The starting design is an 84-residue minibinder that lays one strand and one helix against its target, a bacterial protein containing the ligand-binding domain of an AsnC/Lrp transcription regulator. All structures and outcomes here are computed, not measured.

Target sequence: MATLPDKKQDFQWGVWVWIKWKPGAPEGAWNHWKSLSEVKQAWSTSGQWDCALWVDVQDPEAVEQFVWKEIRSNSWVEKTDTNWAKKWW

Starting design: GLVVEYRVRGTGEPIRALARGFLRAFYDSPDVDLVMSLIDDGADPELSVRFYLGPDRAARAAALREMRAIYRDFLRRRRAAAAQ

The predicted pose of the binder on its target:
């Protein structure tokens, strides 16, 4: 078995933020998020969520404030689910 | 190994502070892995977290003590927020 990472610098942290829009959200409601360097990917999704963002914030504990300030500040956002993730490879 | 789970709902900032507290304590821990989700609809957010604890008895006990301390602080914050 290969040795497991034994130092935190061997991990890359990231966050998925799943978003559900309020009814009637206009096309382009997400435009501000395109300017945010922390938002690395944005995906249109199906099912109970409308889109998903891959967010890269250096400090995992700062993620909640980033989501509150920059994502949930959008008045068309009804609901979010923030998932903290560690990249394995 | 031992699995410990928390699933809590509460008023805004206390829940967010709990999420930050768990991350601060454990995101870079060599002895504890975590999976965490914060659902927020503008009303009462819900935090779900699962901890995976390794077999080392001393590290496990220390982690449990710290989890309990963080959770106790959350309960205090939630009580204070409810009184406002």
């Amino acid at each position: 078995m290969a040795t497991l990472p034994d130092k935190k610098q061997d991990f890359q942290w990231g966050v998925w933020v799943w978003i559900k829009w309020k009814p009637g959200a206009p096309e382009g409601a997400w435009n501000h998020w395109k300017s945010l360097s922390e938002v690395k990917q944005a995906w249109s999704t199906s099912g109970q969520w409308d889109c998903a963002l891959w967010v890269d914030v250096q400090d995992p504990e700062a993620v909640e404030q980033f989501v509150w300030k920059e994502i949930r500040s959008n008045s068309w956002v009804e609901k979010t689910d923030t998932n903290w993730a560690k990249k394995w490879w | 190994g031992l699995v410990v789970e928390y699933r809590v709902r509460g008023t805004g900032e206390p829940i967010r502070a709990l999420a930050r507290g768990f991350l601060r304590a454990f995101y870079d821990s060599p002895d504890v892995d975590l999976v965490m989700s914060l659902i927020d609809d503008g009303a009462d957010p819900e935090l779900s977290v699962r901890f995976y604890l390794g077999p080392d008895r001393a590290a496990r006990a220390a982690a449990l003590r710290e989890m309990r301390a963080i959770y106790r602080d959350f309960l205090r914050r939630r009580r204070a927020a409810a009184a406002q």

The binder's second strand pairs with a target strand: Met36, Leu38 and Asp40 make backbone hydrogen bonds to the target's Trp84, Thr82 and Thr80, respectively. Met36 and Leu38 also rest against target Trp84, joined by Leu23 from the binder's first helix. On that helix, Arg16 and Arg20 form salt bridges with target Glu64, and Arg24 with target Glu61.

The binder's Tyr27, in the loop between helix and strand, lies against target Trp13 and Pro60. Toward either end of the strand, binder Asp33 pairs with target Lys86, and binder Asp40 with target Arg72. Each variant is made from, and compared with, the best design so far, and substitutions always refer to the binder.

## Variant 1

Q: Is predicted binding better after Ile15→Thr/Asp40→Glu, or not?

A: Not better; it is about unchanged. Position 15, on the first helix, makes no lasting contact either way. The longer Glu40 keeps the backbone hydrogen bonds and reaches target Trp68, but loses the salt bridge to target Arg72 and approaches the target's negative Glu64. Those gains and costs may cancel. The starting design stays.

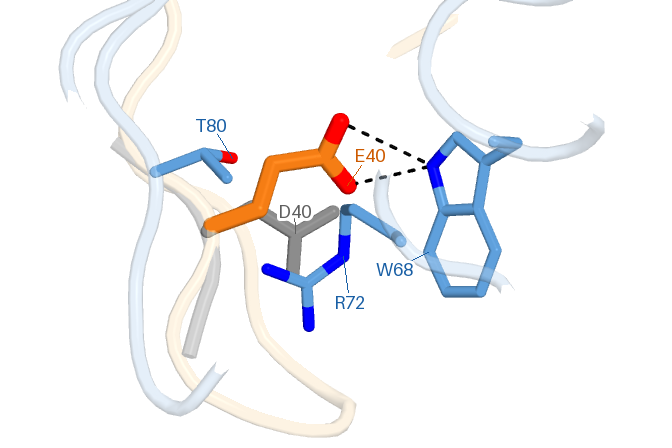
Asp40→Glu, with the old side chain in gray, the new one in orange, and target Trp68, Arg72 and Thr80 in blue. Only one of the repeated predictions is pictured each time, with dashes for its possible hydrogen bonds; the text follows the consensus of the predictions, so the two can differ.

## Variant 2

Q: Real talk, is Asp28→Asn/Ser37→Ile bad news for binding?

A: Yes, predicted binding suffers badly, and the binder can no longer be placed reliably. Asp28, in the loop, has no regular partner, while Ser37, on the pairing strand, only grazes target Asp81, Thr82 and Asn83. A bulky, oily isoleucine may fit poorly over that polar patch, though the pair leaves the cause open.

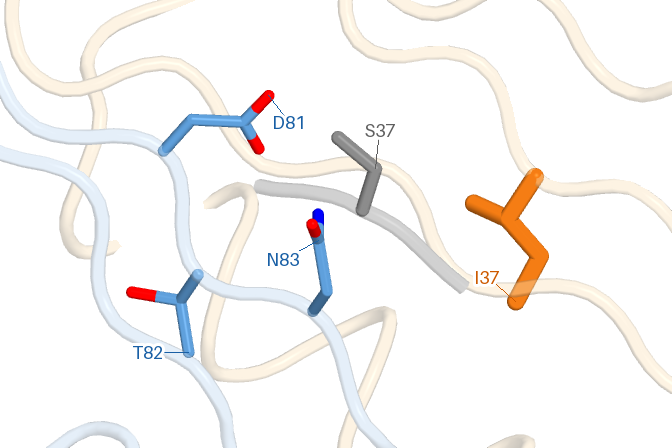
Ser37→Ile, laid onto the earlier design's pose, beside target Asp81, Thr82 and Asn83.

## Variant 3

Q: What does Ser29→Asp/Asp40→Asn do to the interaction with the target?

A: It loosens the modelled interaction. Loop position 29 stays unengaged. Neutral Asn40 retains the backbone hydrogen bonds but cannot form a salt bridge with target Arg72. The binder also shifts, and its Arg20 trades target Glu64 for Glu61. Giving up a charge pair with nothing new at position 40 to replace it may be the cost.

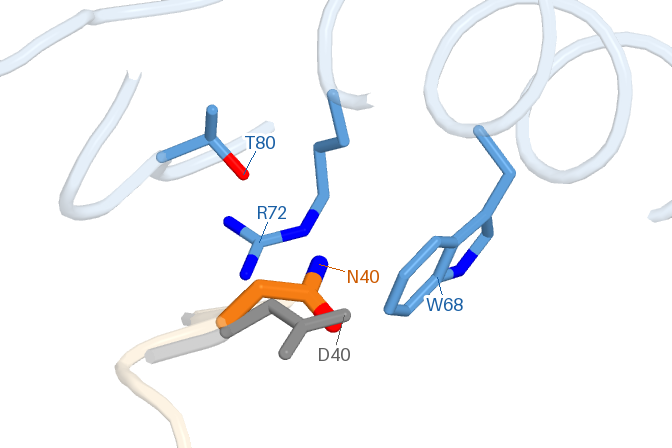
Asp40→Asn beside target Trp68, Arg72 and Thr80.

## Variant 4

Q: Is predicted binding better after Arg20→Asn/Leu38→Glu, or not?

A: It's worse. On the helix, Asn20 loses the salt bridge to target Glu64. On the strand, Glu38 still meets target Thr82 and Trp84, but brings a negative charge near that same Glu64, and the binder shifts. Either change could hurt, since one removes an attraction and the other adds a repulsion.

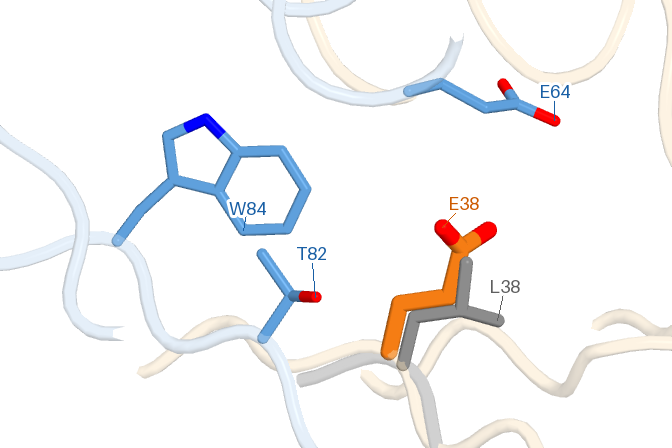
Leu38→Glu with target Glu64, Thr82 and Trp84.

## Variant 5

Q: Is Ser29→Asp/Pro45→Ala bad news for binding?

A: No, good news: predicted binding rises. In the loop, Asp29 now brushes the target's positive Lys86, while position 45, on the third strand, has no stable contact before or after. Elsewhere, binder Arg20 reaches target Gln65 and binder Asp41 gains a backbone hydrogen bond to target Arg72, although Asp40 ends up near the target's like-charged Glu64.

The substituted residues' own contacts explain little, so the benefit may be indirect. Both substitutions carry forward in the new best design so far.

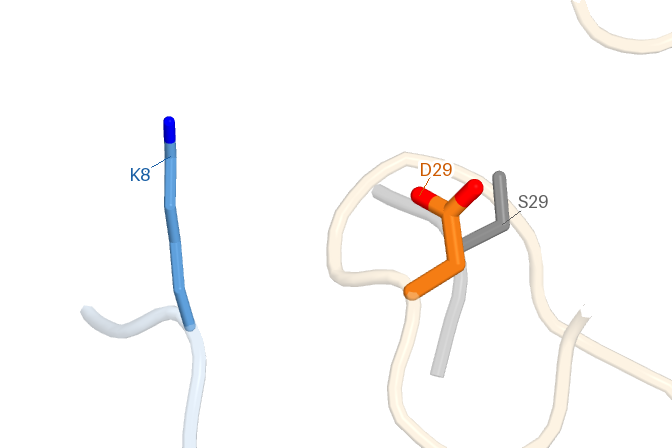
Ser29→Asp shown with target Lys8.

## Variant 6

Q: What does Leu38→Phe/Ile39→Val do to the interaction?

A: It loosens the predicted interaction a great deal. Both strand positions keep their partners: target Thr82 and Trp84 for Phe38, target Lys79 and Asp81 for Val39. Farther off, binder Arg20 leaves target Gln65, and binder Tyr27 loses a backbone hydrogen bond to target Trp13. The larger ring might crowd the interface, but the contacts don't account for so large a drop.

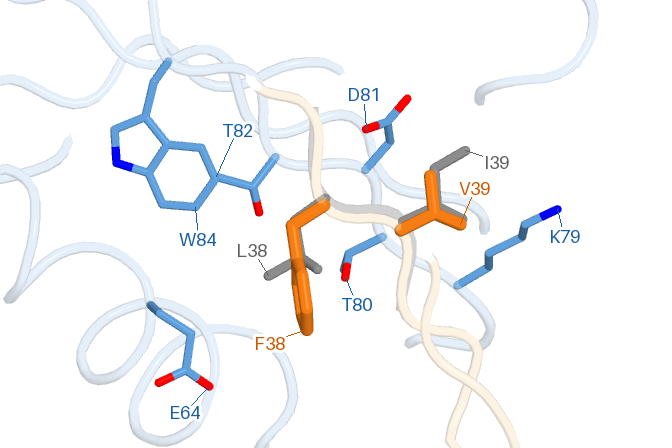
Leu38→Phe/Ile39→Val with target Glu64, Lys79, Asp81, Thr82 and Trp84.

## Variant 7

Q: Is predicted binding better after Arg24→Val/Leu34→Lys, or not?

A: It's far worse. Val24 still touches target Glu61 from the helix, but the salt bridge is gone. Early in the pairing strand, Leu34 lies against target Trp13, whereas Lys34 meets target Trp84 instead. The binder shifts, and its Leu23 leaves target Pro60 and Glu61. Both the lost charge pair and the new charge beside an aromatic surface plausibly contribute.

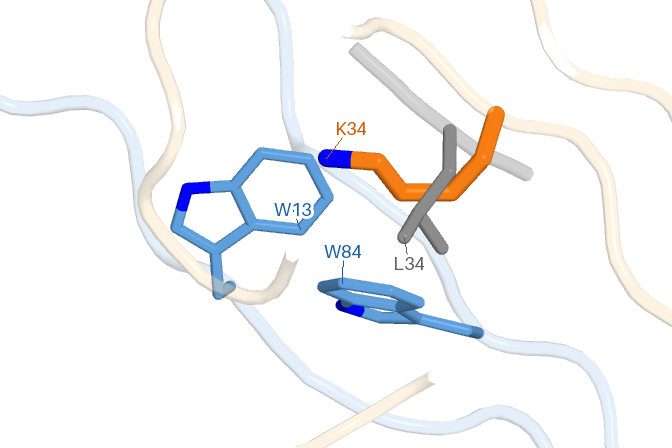
Leu34→Lys with target Trp13 and Trp84.

## Variant 8

Q: Real talk, is Asp29→Met/Leu34→Glu/Ser37→Asp/Ile39→Val bad news for binding?

A: Yes, predicted binding falls sharply, leaving no trustworthy bound structure. In the best design so far, Leu34 covers target Trp13 and Ser37 hydrogen-bonds to target Asp81. Acids here would put charge against an aromatic ring and against another acid. That is a reasonable suspicion, but the changes at position 29, near target Lys86, and position 39, against target Lys79 and Asp81, could matter too.

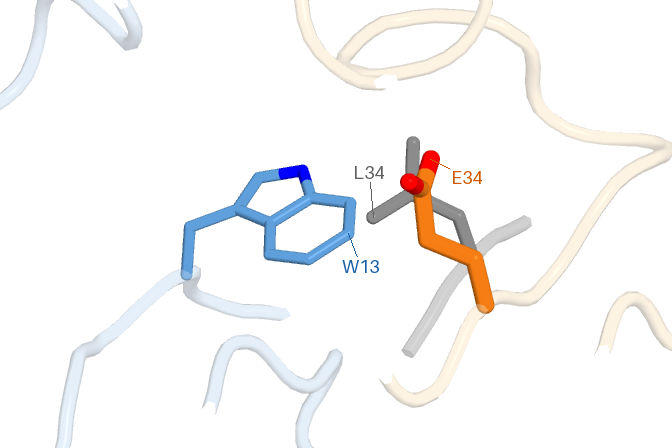
Leu34→Glu beside target Trp13.

## Variant 9

Q: What does Val35→Thr/Leu38→Glu do to the interaction with the target?

A: It weakens the computed interaction. On the pairing strand, Thr35 gives up valine's contact with target Ala85. Glu38 holds its backbone hydrogen bond but again sits near target Glu64, and binder Leu23 loses touch with target Glu61. The resemblance to variant 4 suggests that negative charge is unwelcome at position 38.

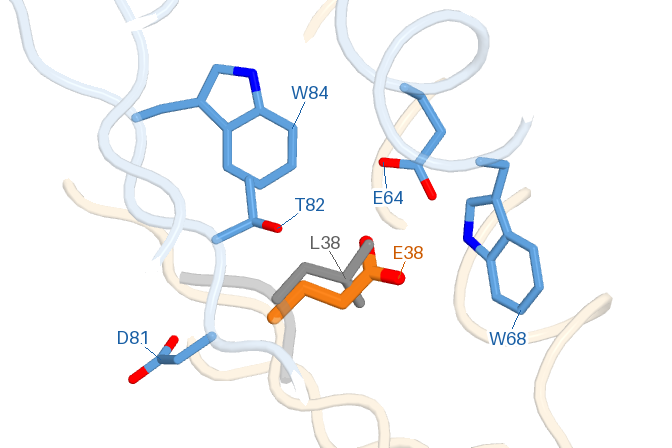
Leu38→Glu among target Glu64, Trp68, Asp81, Thr82 and Trp84.

## Variant 10

Q: Is predicted binding better after Tyr27→Ala/Asp40→Glu, or not?

A: Better, yes. Little Ala27 keeps the loop's backbone hydrogen bond to target Trp13 and still nestles against that residue and target Pro60, so the tyrosine ring appears dispensable. Glu40 stays against target Arg72 without the salt bridge, while binder Asp41 swaps its bond to that arginine for contact with target Lys79.

Asp40→Glu brings no gain in variant 1, which hints that alanine helps here, but the backgrounds differ. Both substitutions join the best design so far.

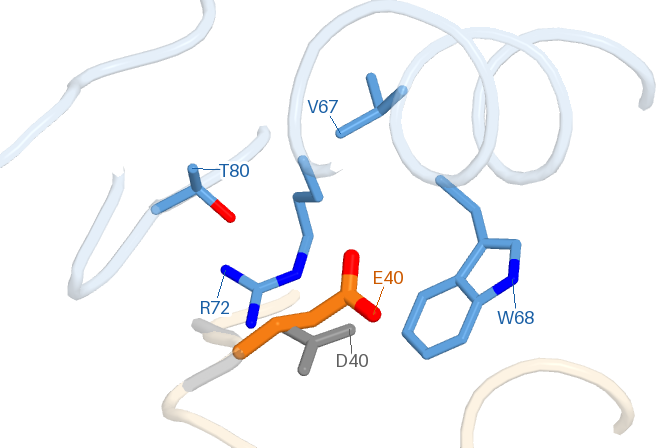
Asp40→Glu with target Val67, Trp68, Arg72 and Thr80.

## Variant 11

Q: Is Ala27→Leu/Leu34→Ile/Leu38→Glu/Glu40→Met bad news for binding?

A: Yes, modelled binding suffers heavily. Leu27 loses the loop's backbone hydrogen bond to target Trp13. On the strand, Glu38 gives up leucine's contact with target Trp84 and sits near target Glu64. Ile34 still touches target Trp13, and Met40 keeps its links to target Arg72 and Thr80, so positions 27 and 38 look like the likelier causes.

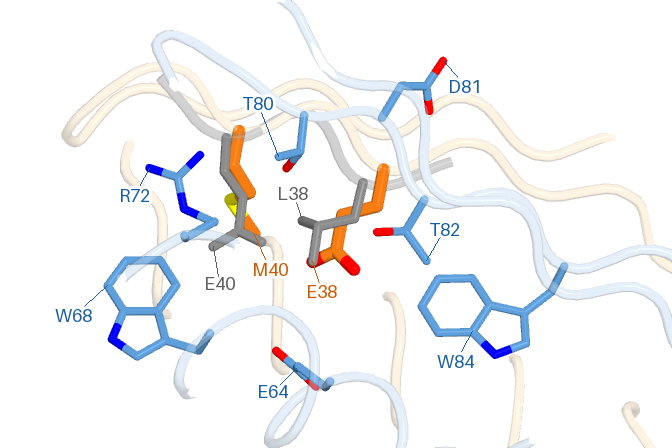
Glu40→Met and Leu38→Glu with target Glu64, Trp68, Arg72, Thr82 and Trp84.

## Variant 12

Q: What does Asp28→Asn/Glu46→Arg do to the interaction?

A: Nothing notable; the predicted interaction holds. Loop position 28 loses a faint contact with target Gln12. Arg46, on the third strand, brings positive charge near target Lys79, while binder Arg20 settles against target Glu64. These changes seem minor or offsetting, and neither substitution is kept.

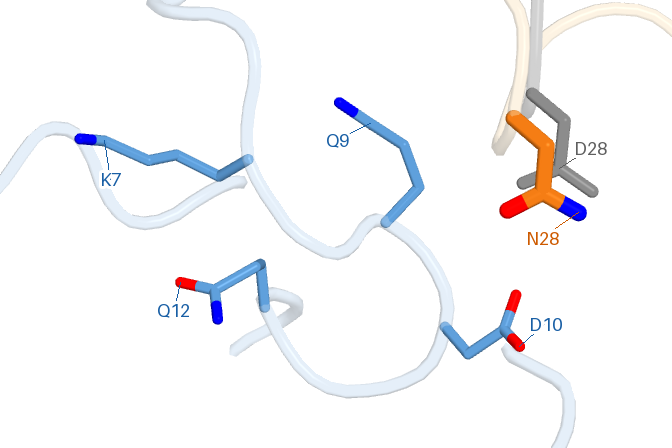
Asp28→Asn with target Lys7, Gln9, Asp10 and Gln12.

## Variant 13

Q: Is predicted binding better after Arg16→Lys/Arg24→Tyr/Val32→Gln/Met36→Phe, or not?

A: It's much worse, and no dependable arrangement of the complex emerges. Val32 only skims target Lys86, but the others hold central places. Arg16 meets target Glu64 and Trp68, Arg24 pairs with target Glu61, and Met36 lies on target Trp84. Lysine's shorter reach, tyrosine's missing charge or phenylalanine's rigid bulk could each do damage.

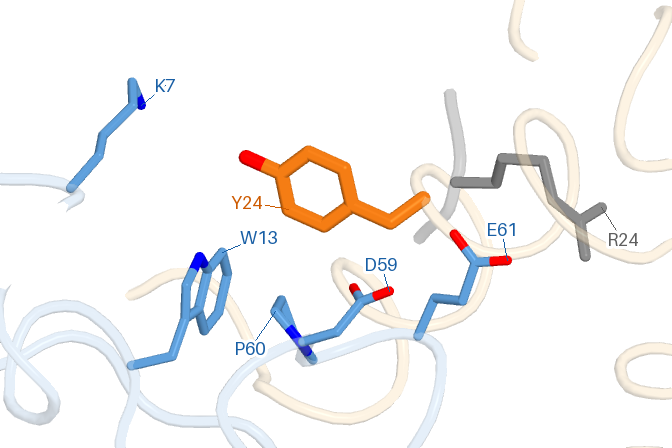
Arg24→Tyr, laid onto the earlier design's pose, with target Trp13, Asp59, Pro60 and Glu61.

## Variant 14

Q: Real talk, is Leu38→Glu/Ile39→Thr bad news for binding?

A: Yes, predicted binding drops. Along the strand, Thr39 gains a hydrogen bond to target Asp81 as binder Ser37 loses its own. Glu38 keeps its contacts with target Thr82 and Trp84, this time without a close approach to target Glu64. Repulsion therefore may not be the whole story: glutamate may also be a poorer neighbor than leucine for the tryptophan ring.

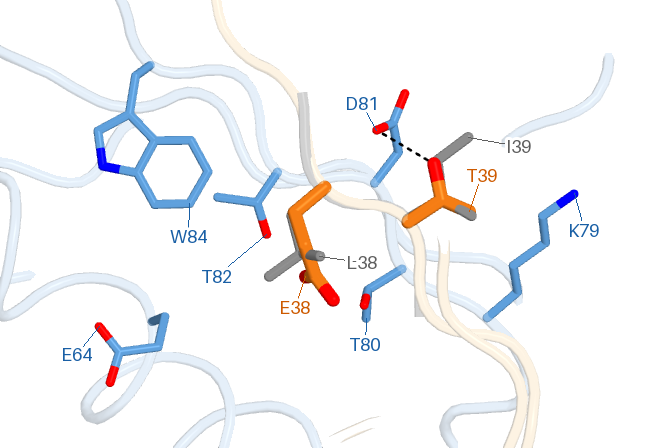
Leu38→Glu/Ile39→Thr with target Glu64, Lys79, Asp81, Thr82 and Trp84.

## Variant 15

Q: What does Leu23→Lys/Glu40→Asp do to the interaction with the target?

A: It greatly loosens the modelled interaction, and the binder's placement becomes uncertain. Leu23 normally reaches from the helix to target Pro60, Glu61 and Trp84. Asp40 merely restores a strand residue that earlier designs accommodate, so suspicion falls on Lys23, whose charge would sit in a largely nonpolar spot.

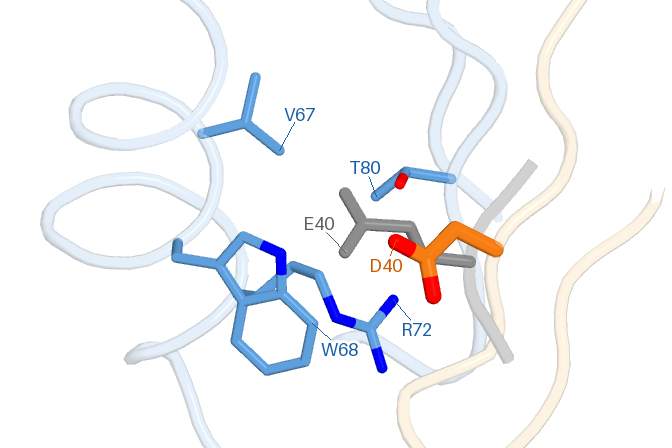
Glu40→Asp with target Val67, Trp68, Arg72 and Thr80.

## Variant 16

Q: Is predicted binding better after Leu23→Pro/Ile39→Phe, or not?

A: It's far worse, with no reliable complex to inspect. Proline removes leucine's reach toward target Trp84 and tends to break helices, because its backbone cannot donate a hydrogen bond. On the strand, Phe39 puts a large ring where isoleucine fits against target Lys79 and Asp81. Either could be responsible.

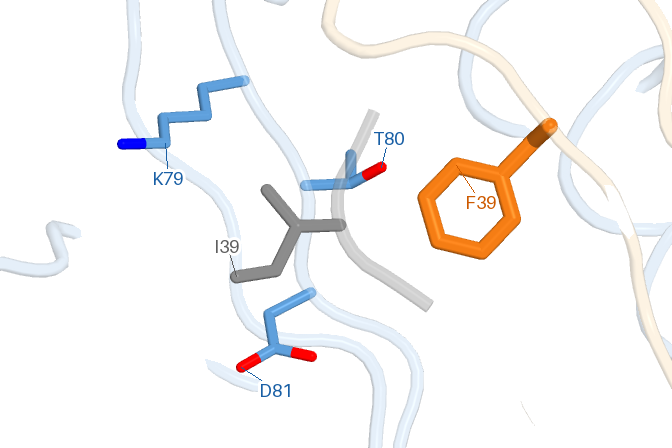
Ile39→Phe, laid onto the earlier design's pose, beside target Lys79, Thr80 and Asp81.

## Variant 17

Q: Is Leu23→Arg/Leu38→Arg bad news for binding?

A: Yes, predicted binding falls steeply, and the binder finds no convincing position. The two leucines converge on target Trp84 from helix and strand. Arginine might seem a match for the target's nearby Glu61 and Glu64, but any attraction apparently fails to repay the loss of snug hydrophobic packing.

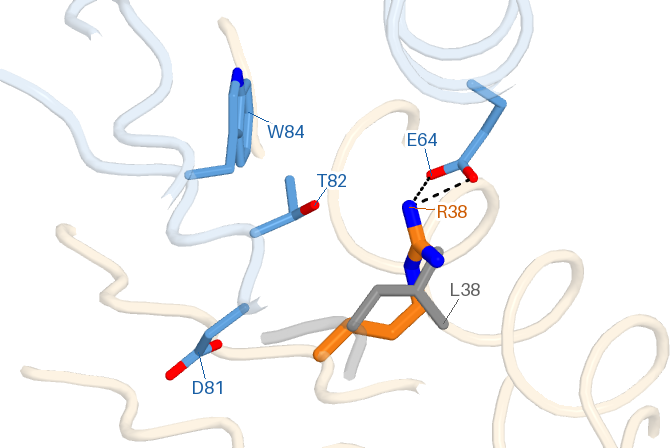
Leu38→Arg with target Glu64, Asp81, Thr82 and Trp84.

## Variant 18

Q: What does Glu5→Arg/Asp28→Asn/Glu40→Leu/Tyr52→Glu do to the interaction?

A: It tightens the predicted interaction. Leu40 keeps the backbone hydrogen bonds, removes a negative charge near target Glu64, and lies against target Trp68 as well as Arg72. In the loop, Asn28 grazes target Phe11 and Trp13, and binder Pro30 now meets target Lys7. Positions 5 and 52, on the first and third strands, have no persistent contact.

Leucine offers the clearest chemical explanation, though no variant isolates it. All four substitutions carry forward.

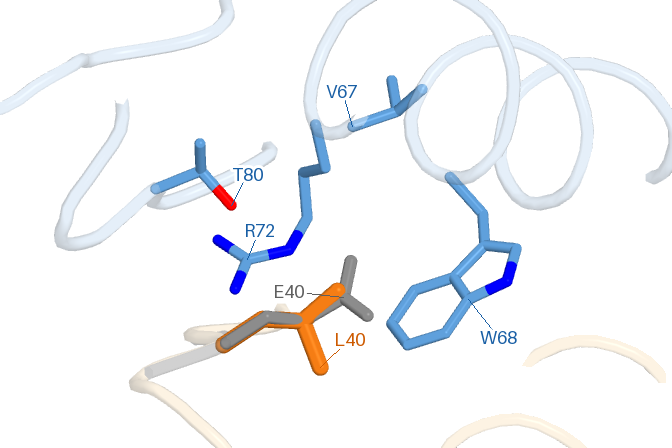
Glu40→Leu with target Val67, Trp68, Arg72 and Thr80.

## Variant 19

Q: Is predicted binding better after Arg24→Gln/Val35→Ile/Ser37→Asn/Leu38→Phe, or not?

A: It's much worse, and the bound structure is too uncertain to read. Gln24 cannot keep the helix's salt bridge to target Glu61. On the strand, Asn37 may disturb serine's hydrogen bond to target Asp81, and Phe38 adds bulk beside target Trp84, which Val35 only brushes. Phe38 also features in variant 6's large drop, but never acts alone.

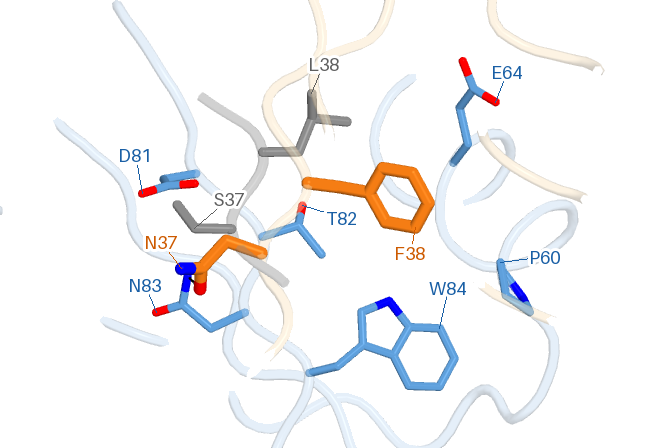
Leu38→Phe and Ser37→Asn with target Glu64, Asp81, Thr82, Asn83 and Trp84.

## What the target wants

Variant 18 is the best design overall, with a confidently modelled interface and far better predicted binding than the start. It carries Glu5→Arg/Tyr27→Ala/Asp28→Asn/Ser29→Asp/Asp40→Leu/Pro45→Ala/Tyr52→Glu.

Final design: GLVVRYRVRGTGEPIRALARGFLRAFANDPDVDLVMSLILDGADAELSVRFELGPDRAARAAALREMRAIYRDFLRRRRAAAAQ

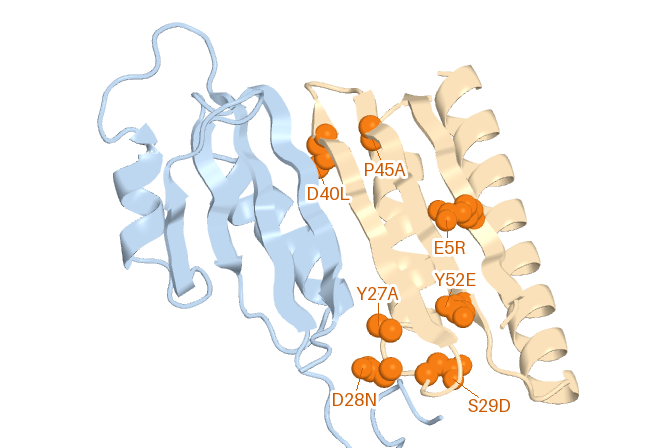
The whole final complex, with the target in pale blue, the binder in pale orange, and side chains that differ from the start as orange spheres.

Every variant combines substitutions, so preferences at single positions are inferences. The predictions favor a binder whose positions 36, 38 and 40 pair their backbones with the target's strand, while Leu23, Met36 and Leu38 gather around target Trp84. They also favor keeping the helix's arginines at 16, 20 and 24 opposite target Glu61 and Glu64, and Asp33 opposite target Lys86.

Along the strand, the favored side chains are a hydrophobic one at 34 for target Trp13, a small hydrogen-bonding serine at 37 for target Asp81, and isoleucine at 39. Position 40 can do without its salt bridge, and leucine against target Trp68 and Arg72 appears to suit it. In the loop, alanine is enough at 27, where it preserves the backbone hydrogen bond to target Trp13.

The predictions disfavor charge at 23, 34 or 38, proline at 23, larger side chains at 37, and aromatic rings at 36, 38 or 39. They also argue against giving up the positive charge at 24.